The target is a bacterial DUF2442 domain-containing protein.

Target sequence: MYEHEGICYAETTSPGIRIIAVKPLPNRMLRVTFSNGEIRRFDTKKLKGPAFAPLAEDAVFENPIIFHGILTWADGTIDVAPETVYAESQIDEEVSA

Starting nanobody (VHH), numbered sequentially along the chain, as is the target: QVKLQQSGGGLVQPGGSLRLSCAASESIGANYYRGWYRQAPGNQRELVATIDSGGGTYYADSVKGRFTISRDNAKNTVYLQMNNLEPGDTAVYYCNLIEIYSKYNVDLYWGQGTQVTVSS

Structure prediction before any mutation:
Amino acid sequence: MYEHEGICYAETTSPGIRIIAVKPLPNRMLRVTFSNGEIRRFDTKKLKGPAFAPLAEDAVFENPIIFHGILTWADGTIDVAPETVYAESQIDEEVSA
Amino acid sequence: QVKLQQSGGGLVQPGGSLRLSCAASESIGANYYRGWYRQAPGNQRELVATIDSGGGTYYADSVKGRFTISRDNAKNTVYLQMNNLEPGDTAVYYCNLIEIYSKYNVDLYWGQGTQVTVSS
Repeated sequence: MYEHEGICYAETTSPGIRIIAVKPLPNRMLRVTFSNGEIRRFDTKKLKGPAFAPLAEDAVFENPIIFHGILTWADGTIDVAPETVYAESQIDEEVSA
Repeated sequence: QVKLQQSGGGLVQPGGSLRLSCAASESIGANYYRGWYRQAPGNQRELVATIDSGGGTYYADSVKGRFTISRDNAKNTVYLQMNNLEPGDTAVYYCNLIEIYSKYNVDLYWGQGTQVTVSS
């Protein structure tokens, strides 16, 4: 199981991956730009459990906030470790236009 | 409209070297990533290396020490120097460009791909 908080405050010798940009897409997908220079698509339906149930509401899902490199919704009451998003995502091969 | 034109690639023996190039058709904004990816038959496309607008680089573990990403800003071109090539490096290589306008607005462009084949 992925760690809930992917930020390590005690050690900086192995910098963790962070999220630097996000855009909601159709079908509960997100386009996510990571600090290693990748852009990937993440299916938020992969997030399991009651903590993520509010993402079923458009008003919640469509309003992500990046806080200190971490993907959040609902004023931070919902968050996902950047490493989890990365591990569950796929490279975005579709061109912006 | 930014277009990415790739060049380089080809057939090389194990231990050999190749240099890939990826030229952008226009000047690139102040905040960006340029990257190289590869896709072998039957596999998903995977990251090889990236370079950001500040010159920071990132490498996949499988290529560290053998591959070097670099750029020539005057030519809007990014390069991938591939040394000590192995058969496992055989793939179609793609460059990309990510232009970042804000935390909530980015553009993504891909090059056309070039084949690299490492075989004896």

All structures and binding effects here are model predictions, not experimental findings.

## Candidate 1: I98L

Computed against the starting design, I98L is negative for binding. In the binder's CDR3, I98 rests against target I39. Leucine keeps that contact and reaches target T33, but the binder's framework residue R45 loses its salt bridge to target E93, and L108 and W110 lose contact with target D92 and I91, respectively. Moving the side chain's branch point may disturb the fit nearby, so the substitution is dropped.

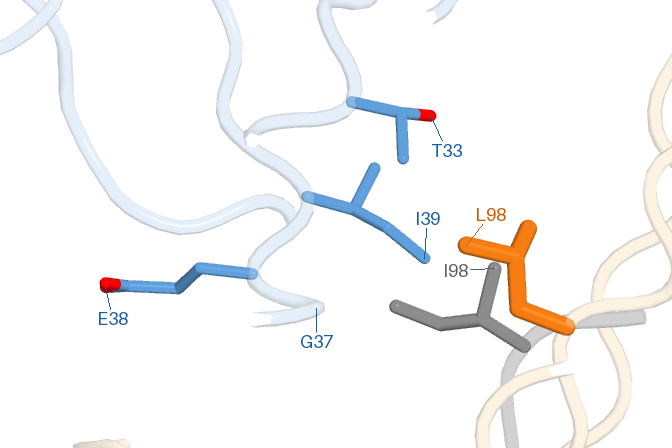
I98L near target T33 and I39, with the old side chain gray, the new one orange and target residues blue. Only one of the repeated predictions is pictured each time, with dashes for its possible hydrogen bonds; the text counts only contacts that most of the models share.

## Candidate 2: Y33R

The Y33R variant brings a large predicted loss of affinity. In CDR1, the tyrosine lies against target I20, T33 and G37 and hydrogen-bonds to the backbone of target S35. With arginine, the complex cannot be modelled reliably. A flexible, charged side chain is probably a poor substitute for a ring on this uncharged patch.

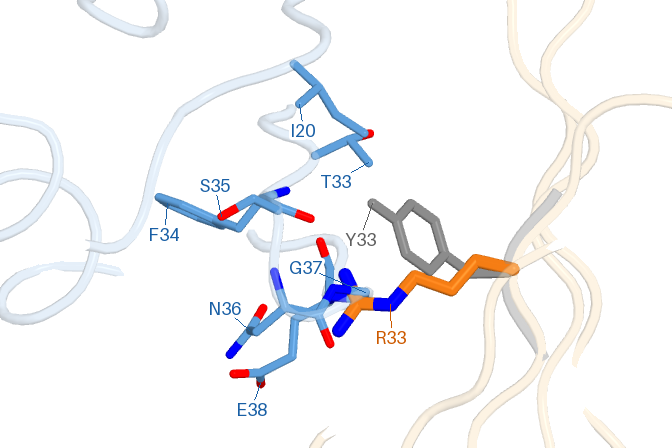
Y33R laid onto the earlier design's pose, near target I20, T33, S35 and G37.

## Candidate 3: L108M

I read L108M as a predicted loss for binding. Methionine preserves this CDR3 position's contacts with target I39 and D92 and its backbone hydrogen bonds to target S96. New contacts appear elsewhere, but the binder's framework W110 loses its contact with target I91 and its hydrogen bond to the D92 backbone. The cost may therefore fall on the neighbouring tryptophan.

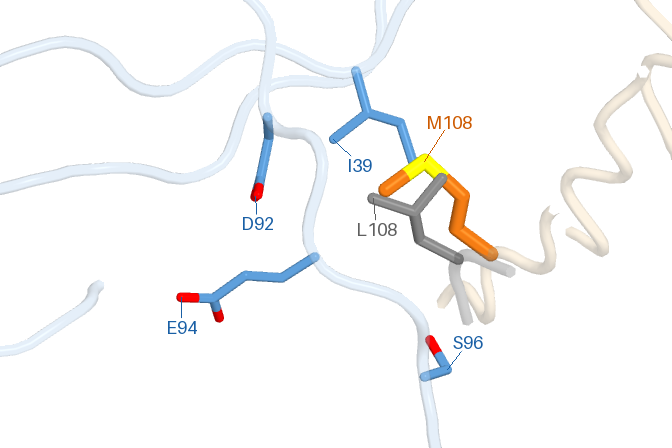
L108M beside target I39, D92, E94 and S96.

## Candidate 4: Y58F and I98T

Together, Y58F and I98T are computed to be strongly negative for binding. In CDR2, phenylalanine touches target N36 as tyrosine did, whereas the smaller, polar threonine at 98 only grazes target G37 and I39. The binder's framework Y37 also comes away from target E38 and I91. Poorer hydrophobic packing at 98 is a plausible cause, but this candidate cannot separate the substitutions.

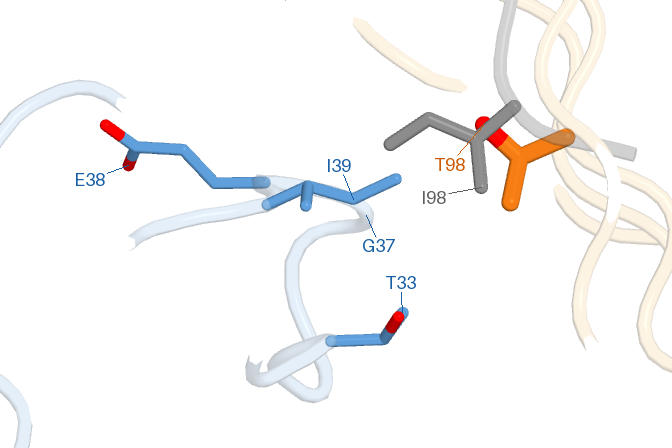
I98T near target G37 and I39.

## Candidate 5: S102F

With S102F, predicted affinity falls sharply. The CDR3 serine makes only glancing contact with target A21, and the phenylalanine variant has no dependable binding pose. The contacts do not explain this, though the loop may not accommodate so bulky a residue.

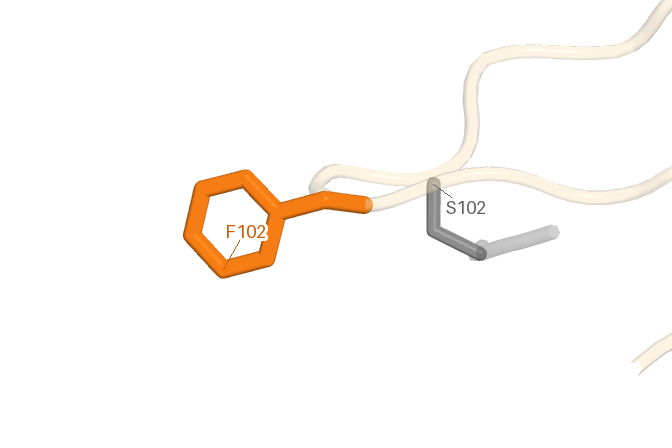
S102F, with no target residue close enough to be drawn.

## Candidate 6: Y33F

As I see it, Y33F is a predicted gain for binding. Removing the hydroxyl gives up the hydrogen bond to target S35, while the ring stays against target I20, T33 and G37. The ring seems to be what matters: a hydroxyl must shed water to enter an interface, and its hydrogen bond may not repay that cost. Y33F is carried forward.

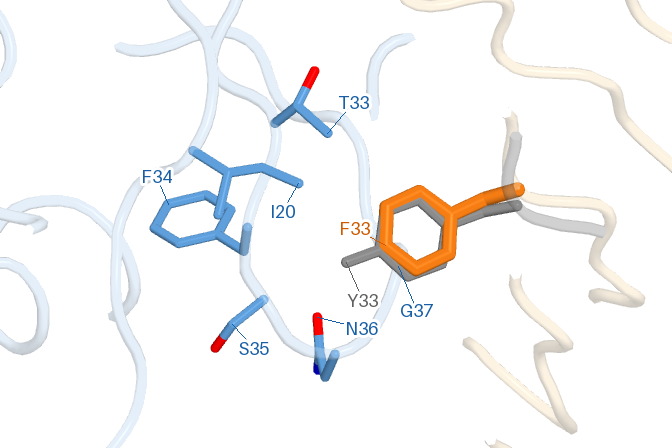
Y33F beside target I20, T33, S35 and G37.

## Candidate 7: K103T

Compared with the best design so far, K103T computes as negative for binding. Threonine retains this CDR3 position's backbone hydrogen bond with target V22 and its contact with target I66. The losses lie elsewhere, including the binder's R45 salt bridge to target E93 and the contact of its Y104 with target I65. The local contacts offer no clear explanation, and lysine stays.

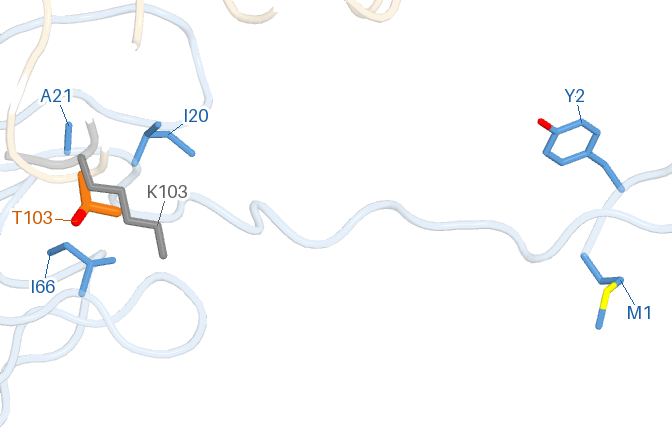
K103T near target I20, A21 and I66.

## Candidate 8: I100D and L108F

The variant combining I100D and L108F shows a large predicted drop in affinity. In CDR3, I100 only brushes target I20 and T33, while L108 sits against target R31, I39 and D92. After the change, no trustworthy pose emerges. A new charge beside a hydrophobic surface or an oversized ring at 108 could each be responsible.

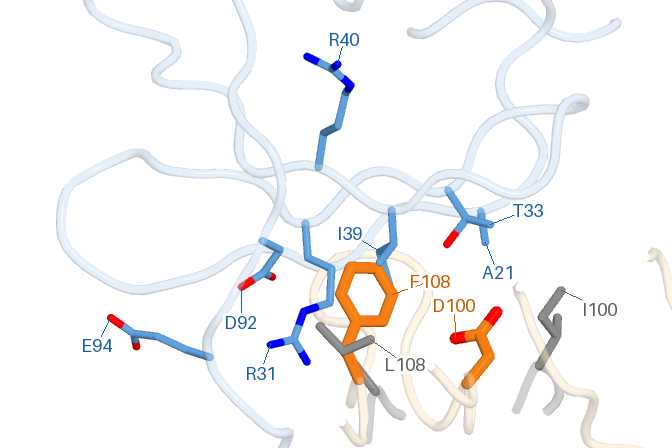
L108F and I100D laid onto the earlier design's pose, near target R31, T33, I39 and D92.

## Candidate 9: I98Y

I take I98Y to be a large loss for predicted binding. Tyrosine keeps the contact with target I39, extends to target T33 and G37, and hydrogen-bonds to the G37 backbone. More contacts need not mean a better fit. As with leucine, a side chain that reaches farther may crowd this site.

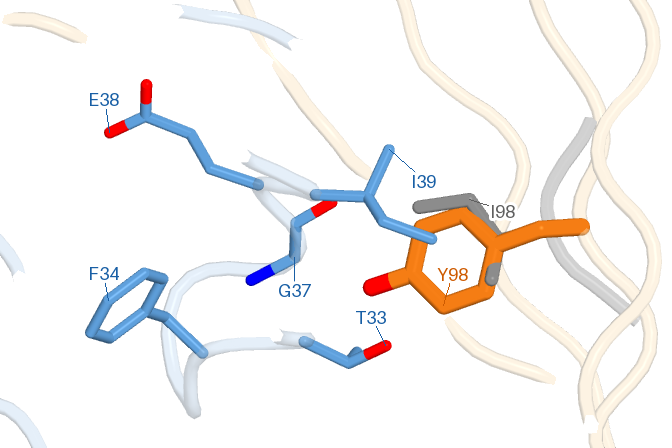
I98Y beside target T33, G37 and I39.

## Candidate 10: T50Q

The computed effect of T50Q is strongly negative for binding. In CDR2, threonine hydrogen-bonds to the backbone of target N36 and touches target G37. Glutamine leaves the binder without a credible pose. It is also polar, but is probably too long to bond with a backbone this close.

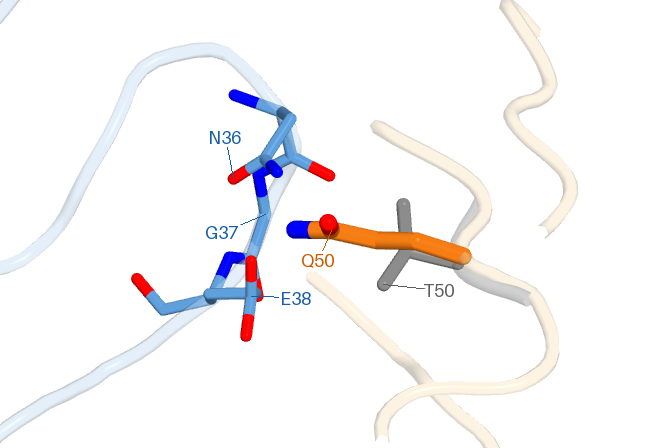
T50Q laid onto the earlier design's pose, near target N36, G37 and E38.

## Candidate 11: D107R

The D107R variant loses predicted affinity. The CDR3 aspartate rests against target S96, which arginine hardly reaches. The binder's V106 gains a backbone hydrogen bond to target R31, but its F33 loses contact with target T33. Reversing the charge creates no salt bridge, so the long side chain seems to offer little here.

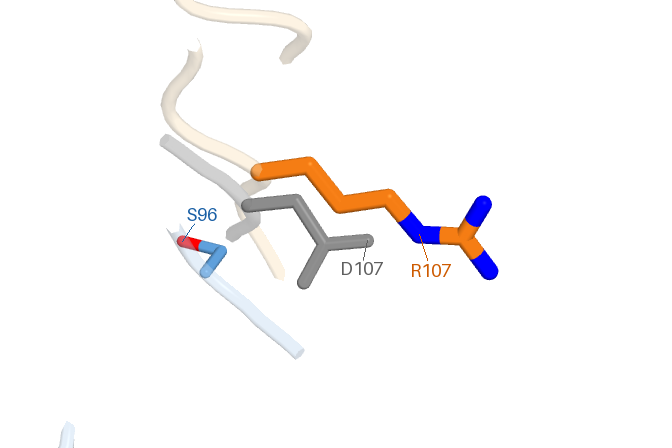
D107R near target S96.

## Candidate 12: I98V

On my reading, I98V is a predicted gain for binding. Valine is one carbon smaller than isoleucine, with the same branching next to the backbone, and still touches target I39. Some contacts elsewhere are lost, but the binder's F33 reaches target N36, Y37 regains target E38, and the V106 backbone bonds to target R31. A compact, nonpolar residue may let the surfaces settle together. I98V joins Y33F in the best design so far.

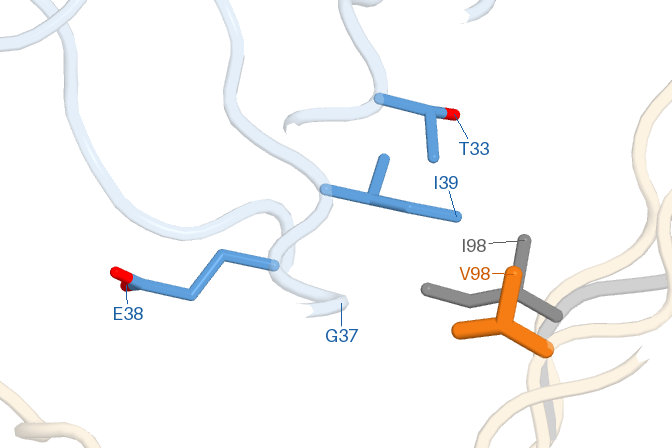
I98V beside target T33, G37, E38 and I39.

## Candidate 13: L108N

Computed against the best design so far, L108N is about flat for binding. Asparagine keeps the contact with target I39 and the backbone bonds to target S96. It trades packing against target D92 for hydrogen bonds to the backbones of target D92 and E94. The exchange appears roughly even, and leucine is retained.

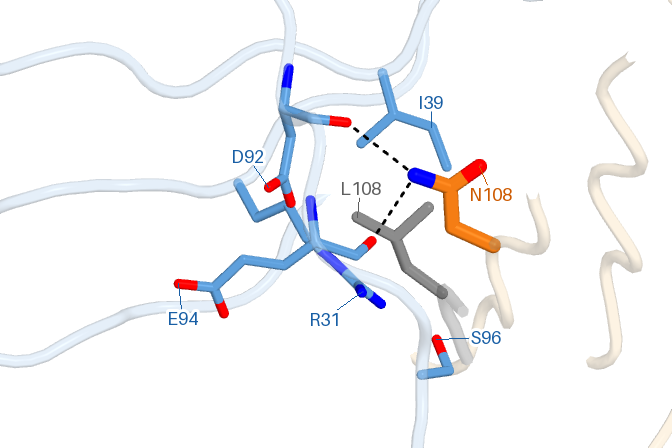
L108N beside target I39, D92, E94 and S96.

## Candidate 14: L108T

For the L108T variant, the prediction is a loss of affinity. Threonine touches target I39 and hydrogen-bonds to target R31, but the contact with target D92 and the backbone bonds to target S96 disappear. The binder's W110 also loses its hold on target I91 and D92, as it did with methionine at 108. The new bond apparently cannot make up for loosening this stretch of the target.

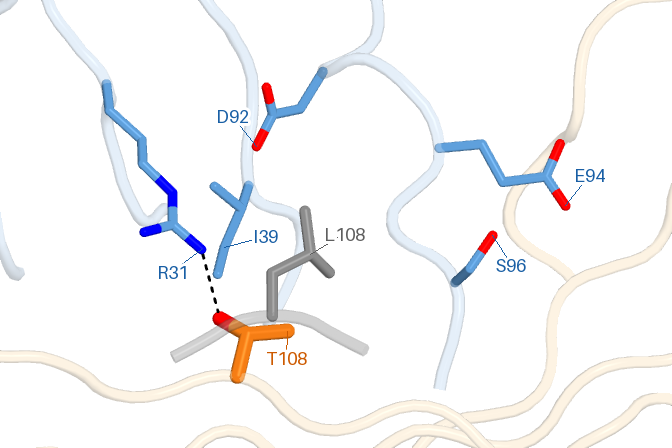
L108T beside target R31, I39, D92 and S96.

## Candidate 15: Y58H and K103T

I count Y58H with K103T as a predicted gain for binding. Histidine maintains the contact with target N36, and threonine keeps the backbone bond with target V22 while letting go of target I66. The binder's Y104 gains a hydrogen bond to the backbone of target P64, and F33 now touches target S35. K103T alone was unfavorable, but that was before I98V, and Y58H is untested alone, so neither can take the credit. Both are carried forward.

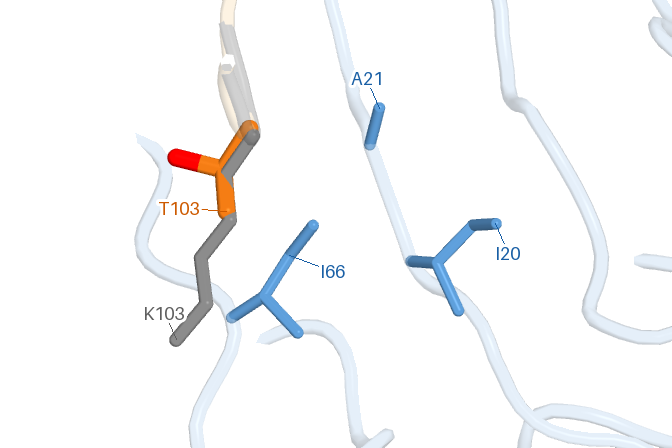
K103T near target I20, A21 and I66.

## Candidate 16: F33L

Relative to the best design so far, F33L computes as strongly negative for binding. Phenylalanine covers target I20, S35, N36 and G37, and with leucine the pose becomes too uncertain to interpret. Together with the arginine and tyrosine results, this suggests that the site needs a flat aromatic ring and that hydrophobicity alone is insufficient.

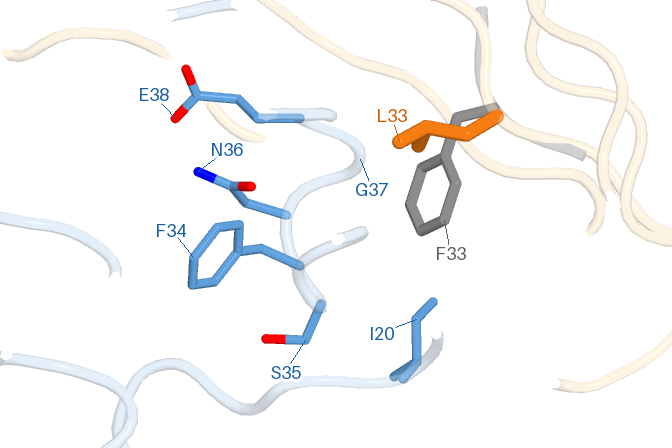
F33L laid onto the earlier design's pose, near target I20, S35, N36 and G37.

## Candidate 17: H58T and D107A

The variant with H58T and D107A leaves predicted affinity about level. Threonine still touches target N36. The binder's D107 by now only skims target S96, and alanine meets target A97 instead, as does the binder's Y109, while L108 loses a backbone bond to target S96. These changes may offset one another, and neither substitution is kept.

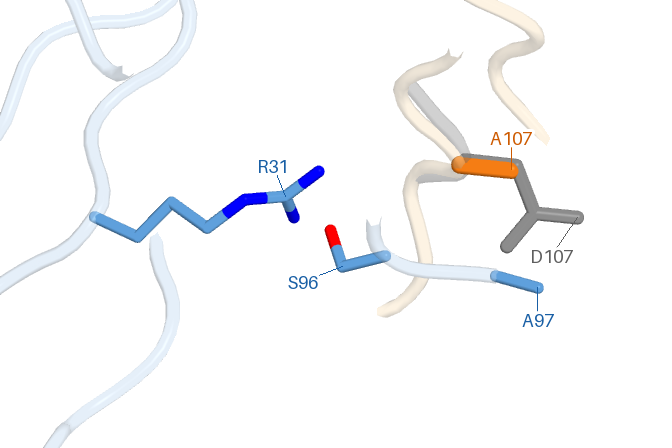
D107A near target R31, S96 and A97.

## Candidate 18: L108N

Tried on the design that now includes H58 and T103, L108N reads to me as a predicted loss for binding. Asparagine makes the same contacts as in candidate 13. This time, however, the binder's Y104 loses contact with target V22, and W110 loses its bond to the target D92 backbone. A neutral substitution can apparently become costly when the rest of the design changes.

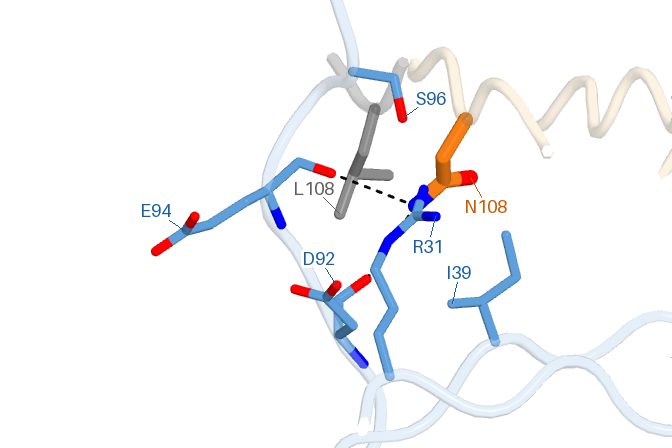
L108N near target R31, I39, D92, E94 and S96.

## What the predictions favor

The best design overall is candidate 15, carrying Y33F, Y58H, I98V and K103T. Its interface is modelled with confidence, and its predicted binding is far better than that of the starting design.

Final sequence: QVKLQQSGGGLVQPGGSLRLSCAASESIGANYFRGWYRQAPGNQRELVATIDSGGGTHYADSVKGRFTISRDNAKNTVYLQMNNLEPGDTAVYYCNLVEIYSTYNVDLYWGQGTQVTVSS

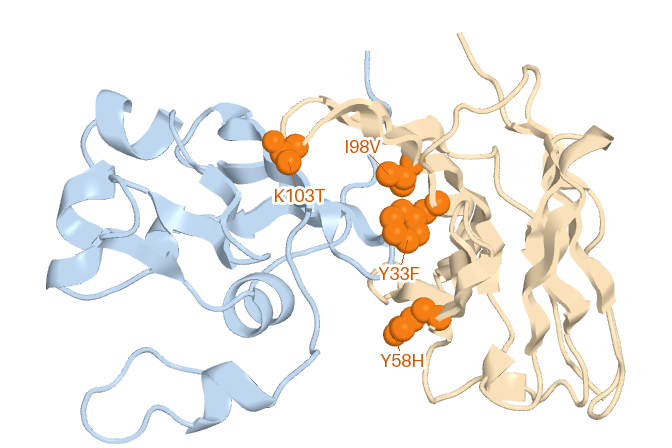
The whole final complex, with the target pale blue, the binder pale orange and side chains that differ from the start as orange spheres.

Around target I20 and S35 to I39, the predictions favor close shape matching. Binder position 33 needs an aromatic ring, preferably phenylalanine, and 98 does best with a compact hydrophobic residue, valine. The short, polar T50 bonds to the backbone of target N36, while every residue tried at binder position 58 keeps contact with N36.

CDR3 relies heavily on backbone hydrogen bonds, from binder T103 to target V22, V106 to R31 and L108 to S96, with Y104 also bonding to the target P64 backbone. Leucine is the most dependable choice at 108, and threonine at 103 is supported only alongside H58 and V98. The framework contributes too, through binder Y37 and L47 at target E38, the R45 salt bridge to target E93, and W110 along target I91 to E93.

The predictions argue against arginine or leucine at binder position 33, glutamine at 50, leucine or tyrosine at 98, phenylalanine at 102 and arginine at 107. They also discourage changes at 108 that loosen W110, even when those changes add contacts of their own.